# Fitting a minibinder to ComFB

The surface this binder covers is mostly helical, with exposed aromatic and aliphatic side chains set among charged ones. It belongs to ComFB, a late competence development protein from Methylococcaceae. The 89-residue minibinder meets it with three strands and its second helix.

Target sequence: MSNINNYYERLVVDQLWSMAQKSKEPLPQDFIDDVACLALNRLPACYVRSMVDKSSYITDQAYQEMENAVAEAINQAIEQVRLNPRGQRD

Starting binder: DNIAYILIKVEKEGDLYYLIVRIEDKNGNLTAAWEPYKSIDEAVEKIKKVLKKYDAKMVRIMLKRAISYLKNLGVSEKEIERYFKDVKV

Modelled complex:
Amino acid sequence: MSNINNYYERLVVDQLWSMAQKSKEPLPQDFIDDVACLALNRLPACYVRSMVDKSSYITDQAYQEMENAVAEAINQAIEQVRLNPRGQRD
Amino acid sequence: DNIAYILIKVEKEGDLYYLIVRIEDKNGNLTAAWEPYKSIDEAVEKIKKVLKKYDAKMVRIMLKRAISYLKNLGVSEKEIERYFKDVKV
């Protein structure tokens, strides 16, 4: 399928990118990928045909709620990764 | 016109204001910046420079989002109008 996007996936990627910019040390890619997967599995699906169109019509309140949900899912995912080091999940 | 995804955010951390921009076109090319500024005035001037590169639809989306973040930082409606009165939408 072409032109099908998950809006939460984009928001997760962006918040992890921002977290990596704030970090004084490089974050391992395996850590970022593990957190992204776990966070997305905690979020509902939000498929759209156009991310730009979604961004144009979504209310400020709805957008803030999505950002907050993503931040919480990422925080919980980070905690899960800390409790279950990489060698135990593959 | 050829834009697939837009993110523009303003966040305060410590004494600095961070402007975060991520713009991806439909070919997958990404423009990304994470830039610190000492003041909201300086961040707004950069936002306006970014907005000049895009058409009215993109400007409306980016401006709406930037204003939302500025309001969350405590910028008044009056200041918002003053900051962006010269932006065409």

Every structure and binding outcome here is computed, and none is measured. Each mutant is compared with the template, the best design so far.

## K64T

Q: Binder K64, in helix 2, hydrogen-bonds to the backbone of target I58. Does K64T reduce predicted affinity?

A: Yes, it does. Threonine only grazes target D60 and is probably too short to reach that backbone. K64 stays.

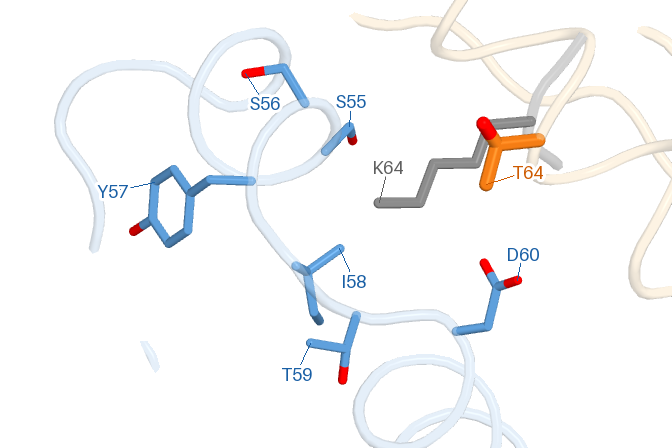
K64T, with the old side chain gray, the new one orange and target residues S55 to D60 blue. Here and below, any dashes link polar atoms that lie close in one sampled model; the text follows the consensus of the predictions, so the two can differ.

## A33V

Q: Binder A33, in strand 3, just brushes target W17. Is the A33V mutant expected to hold on as well as the template?

A: Yes, about as well. Valine's contact is equally marginal, so the added bulk seems to go unused. A33 stays.

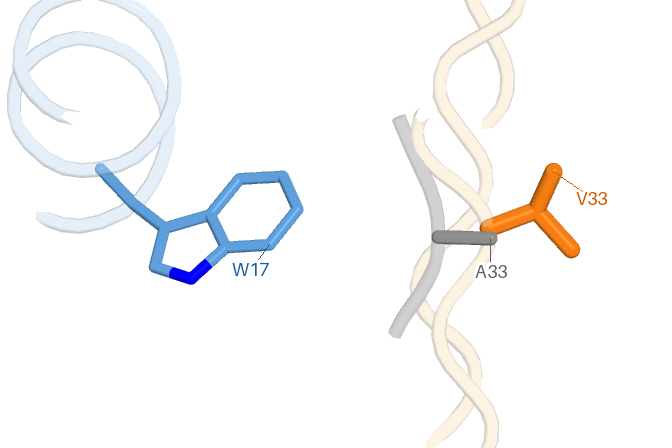
A33V beside target W17.

## R65D

Q: Binder R65, in helix 2, hydrogen-bonds to the target's S55 backbone, forms a salt bridge with its D60 and rests against its Y63. Is R65D beneficial, detrimental or neutral?

A: Strongly detrimental to predicted binding, so R65 stays. The mutant cannot be reliably placed on the target. A short acid plausibly loses arginine's reach and repels target D60.

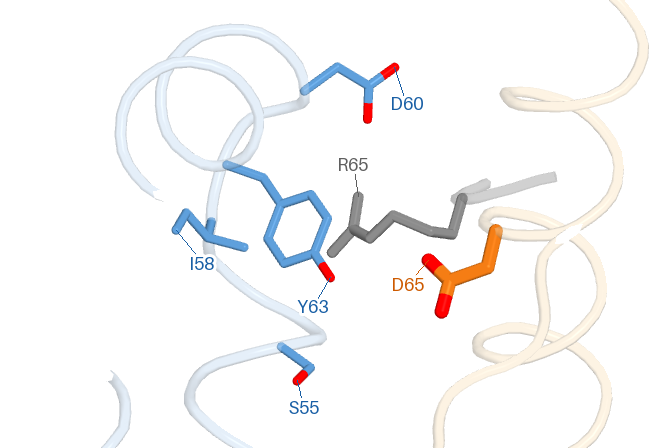
R65D with target S55, I58, D60 and Y63.

## V50I

Q: Binder V50, in helix 1, has no consistent contact with the target. Claim: V50I makes a better predicted binder. Agree or disagree?

A: Disagree; it's about equal. Isoleucine also sits off the interface, which likely explains the tie. V50 stays.

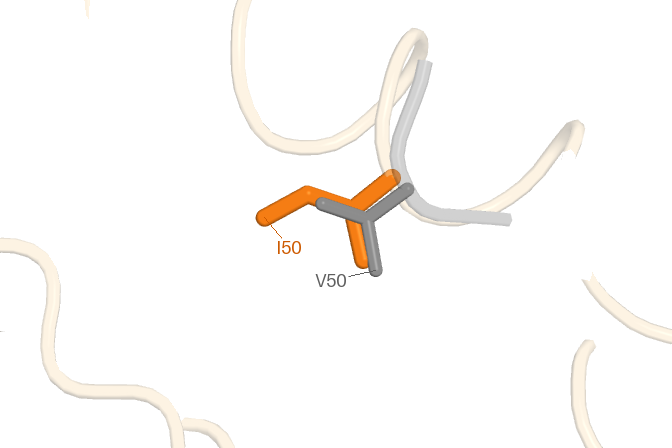
V50I, with no target residue near enough to show.

## E13K

Q: Binder E13, in strand 1, lies against target K22 in a salt bridge. Does E13K reduce modelled affinity?

A: Yes, it reduces it. Lysine hardly meets target K22, presumably because attraction has turned into repulsion. The template keeps E13.

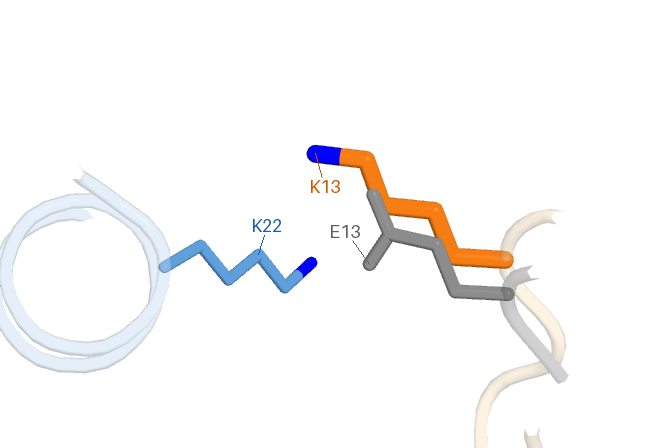
E13K beside target K22.

## I3A

Q: Binder I3, in a loop, lightly touches target V52. Does the I3A mutant hold on as well as before?

A: No, it is predicted to hold on less well. Alanine makes similarly faint contact, so the contacts don't explain the loss. I3 stays.

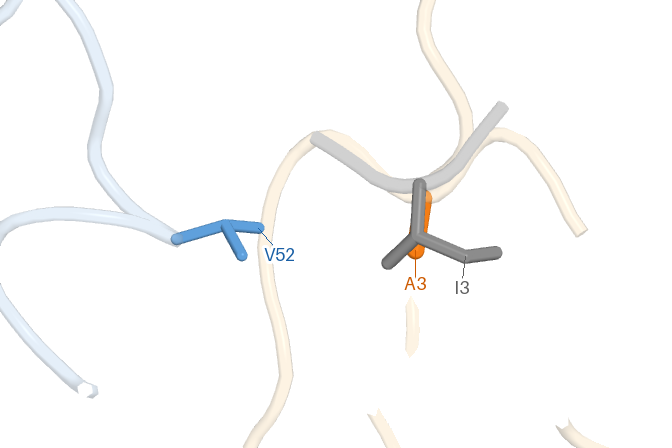
I3A near target V52.

## K9H

Q: Binder K9, in strand 1, forms a salt bridge with target E67. Which label fits K9H: beneficial, detrimental or neutral?

A: Detrimental, by prediction. Histidine scarcely reaches E67, while binder E13 and I20 let go of target K22 and W17, respectively. Shorter and mostly uncharged, histidine is probably a poor partner for the acid. K9 stays.

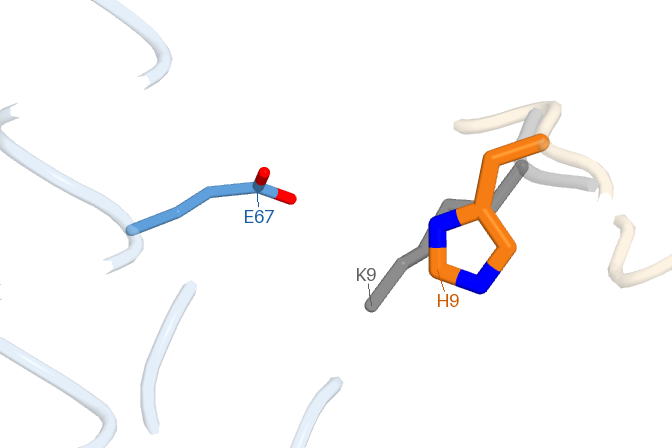
K9H beside target E67.

## Y5L

Q: Binder Y5, in strand 1, nestles against target R10, D14 and M51 and hydrogen-bonds to D14. Claim: Y5L makes a better binder. Agree or disagree?

A: Disagree; it is predicted to bind worse. Its placement on the target becomes uncertain, perhaps because leucine offers neither a broad ring nor a hydrogen-bond donor. The template is unchanged.

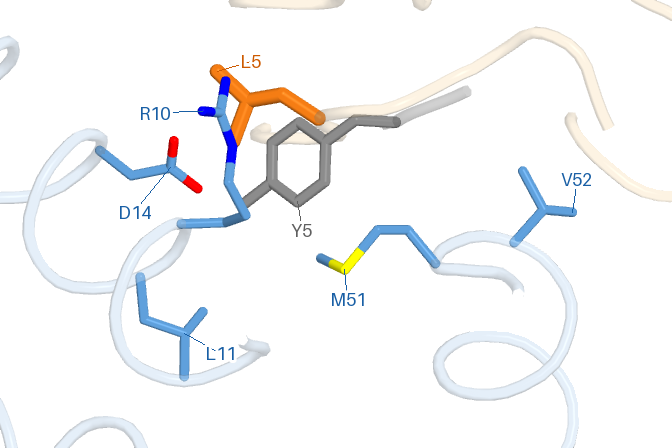
Y5L among target R10, L11, D14, M51 and V52.

## Y5W

Q: The same binder tyrosine touches target R10, D14 and M51. Does Y5W reduce affinity?

A: No, it greatly raises predicted affinity, and this mutant becomes the template. Tryptophan keeps the hydrogen bond to target D14 and spreads across target Y7, R10, L11 and M51. A larger ring that still donates a hydrogen bond apparently outweighs the packing lost elsewhere, by binder E13 and I20 against target K22 and W17.

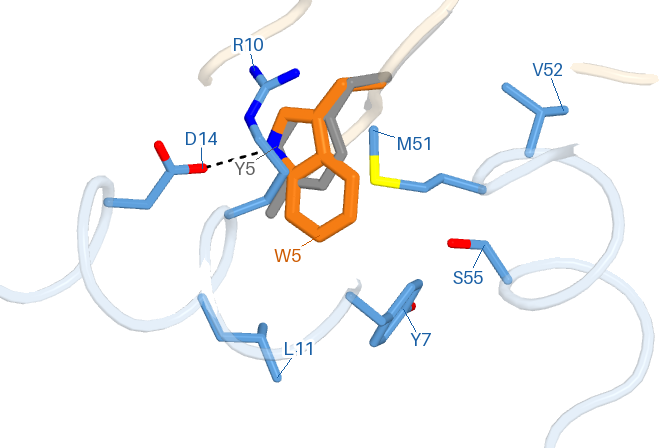
Y5W among target Y7, R10, L11, D14 and M51.

## W34R

Q: Binder W34, in strand 3, leans on target W17, Q21 and K22. Does the W34R mutant hold on as well?

A: Yes, and it is predicted to do even better, so R34 joins the template. Arginine covers the same three residues, and binder E13 settles back against target K22. A flexible, polar-tipped chain may suit this partly polar patch, though the contacts give no clear cause.

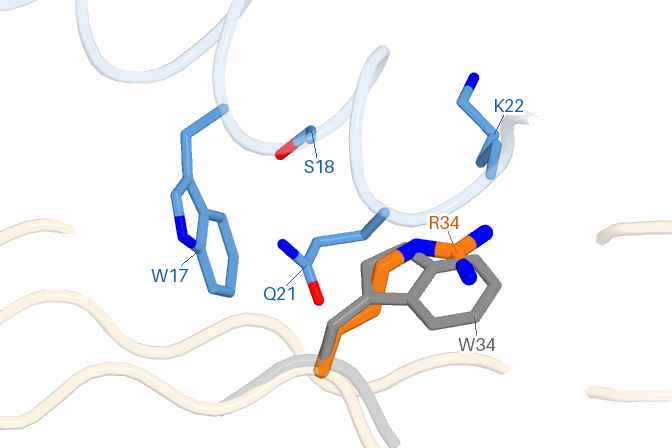
W34R with target W17, S18, Q21 and K22.

## R34L

Q: Binder R34 now lies along target W17, Q21 and K22. Is R34L beneficial, detrimental or neutral?

A: Neutral in the prediction. Leucine touches those three plus target S18, suggesting that the position needs no positive charge and prefers something less bulky than tryptophan. R34 stays.

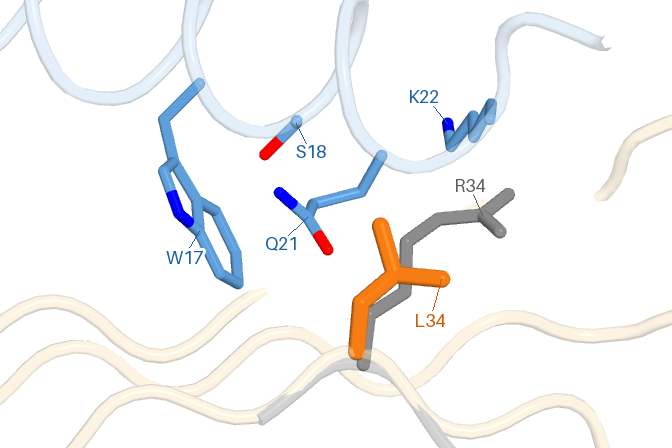
R34L with target W17, S18, Q21 and K22.

## K57E

Q: Binder K57, in helix 2, forms a salt bridge with target D53. Claim: the K57E mutant binds better than the template. Agree or disagree?

A: Disagree; computed binding is about equal, even though two acids now sit close together. Water may screen this pair so that it counts for little. K57 stays.

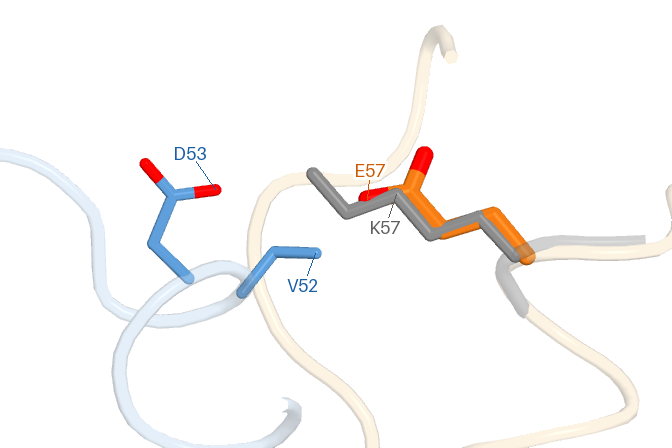
K57E near target V52 and D53.

## L7Y+Y69F

Q: Binder L7, in strand 1, rests on target D14, and binder Y69, in helix 2, hydrogen-bonds to target E67. Does L7Y+Y69F reduce affinity?

A: No, predicted affinity rises, and both replacements enter the template. Binder Y7 spans target L11, D14 and E67 and takes over the hydrogen bond to E67, while F69 sits against target Y63 and E67.

New hydrogen bonds also link binder R34, K64 and N72 to the target's S18, S56 backbone and Q64, respectively. Binder R22 no longer crowds the like-charged target R10, though binder R65 loses its salt bridge. The two rings may seat the binder more snugly, but this mutant cannot separate their contributions.

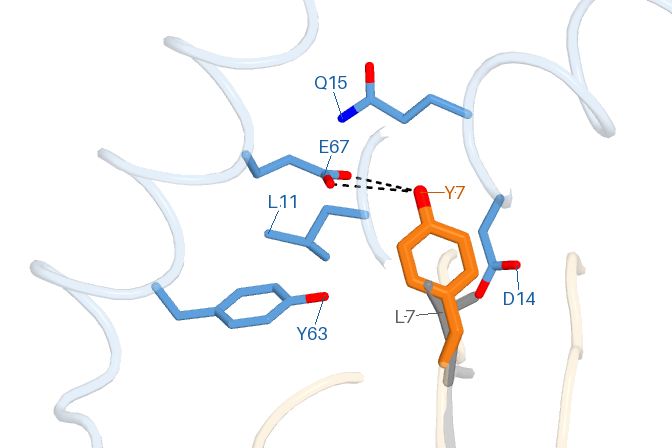
L7Y with target L11, D14, Q15, Y63 and E67.

## Y7M

Q: Binder Y7 touches target L11 and D14 and hydrogen-bonds to target E67. Does the Y7M mutant hold on as well?

A: No, its modelled grip is weaker. Methionine reaches only D14. Binder R34 loses its bond to target S18 and binder F69 leaves target E67, although a few contacts form elsewhere, including R65's salt bridge. Tyrosine's ring and hydroxyl probably both help, and it stays.

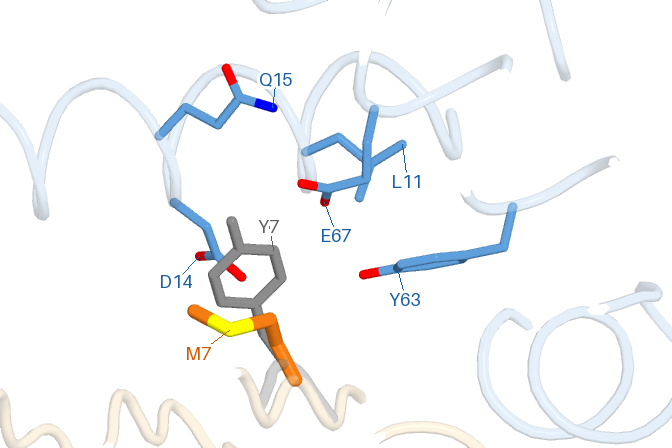
Y7M with target L11, D14, Q15, Y63 and E67.

## A33F

Q: Binder A33, in strand 3, still only skims target W17. Choose a label for A33F: beneficial, detrimental or neutral?

A: Neutral, as computed. Like valine, phenylalanine makes little contact with W17, suggesting that this position is poorly placed to engage it. A33 stays.

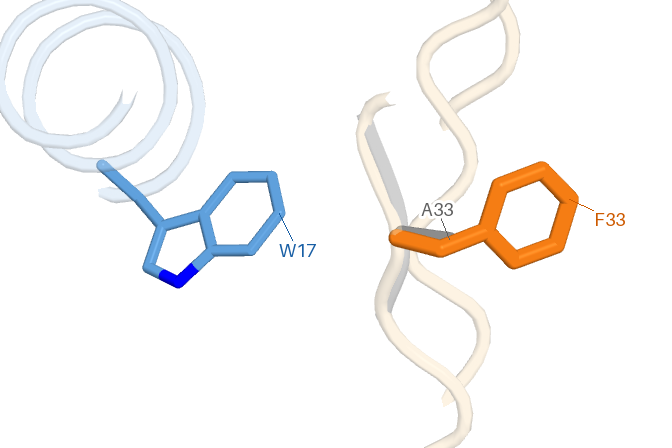
A33F beside target W17.

## I61N+F69H

Q: In binder helix 2, I61 presses on target S55 and S56, and F69 on target Y63 and E67. Claim: I61N+F69H makes a better binder. Agree or disagree?

A: Disagree; it is expected to bind worse, so neither replacement is kept. Asparagine still touches S55 and hydrogen-bonds to target S56 and the V52 backbone. Histidine bonds to target E67, but binder Y7 and K9 lose their bonds to that acid, while binder R65 regains its salt bridge. The new hydrogen bonds may not repay the lost nonpolar contact and displaced partners; either replacement could be responsible.

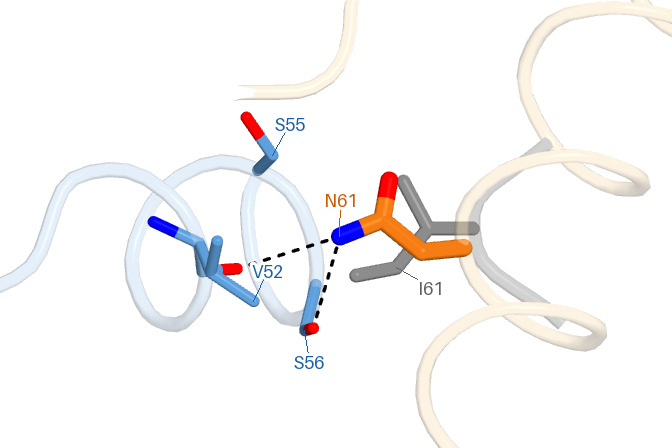
I61N with target V52, S55 and S56.

## The final design: Y5W+L7Y+W34R+Y69F

The best design carries these four replacements. It is predicted to bind far better than the starting binder, with a confidently modelled interface.

Final binder: DNIAWIYIKVEKEGDLYYLIVRIEDKNGNLTAAREPYKSIDEAVEKIKKVLKKYDAKMVRIMLKRAISFLKNLGVSEKEIERYFKDVKV

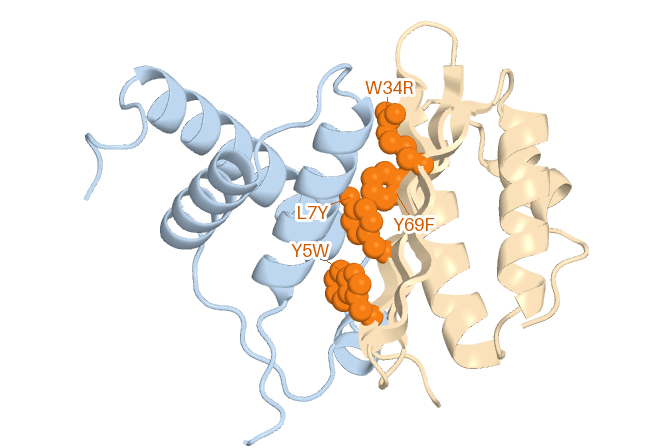
The final complex, with the target pale blue, the binder pale orange and the changed side chains as orange spheres.

## What ComFB wants from a binder

The predictions favor aromatic hydrogen-bond donors on the binder's first strand: tryptophan at 5, covering the target's patch around L11 and M51 and bonding to its D14, and tyrosine at 7, reaching target E67. Binder K9 and E13 supply opposite charges for target E67 and K22. At binder position 34, arginine beats tryptophan, and leucine does about as well as arginine.

On helix 2, they favor long, basic side chains at 64 and 65 that reach the target's backbone. Nonpolar residues seem to suit 61 and 69, though that evidence comes only from paired replacements. Binder positions 33, 50 and 57 tolerate the changes tried.

The predictions argue most strongly against aspartate at binder position 65. They also discourage removing the rings at 5 and 7, reversing the charge at 13, and shortening the side chains at 3, 9 or 64.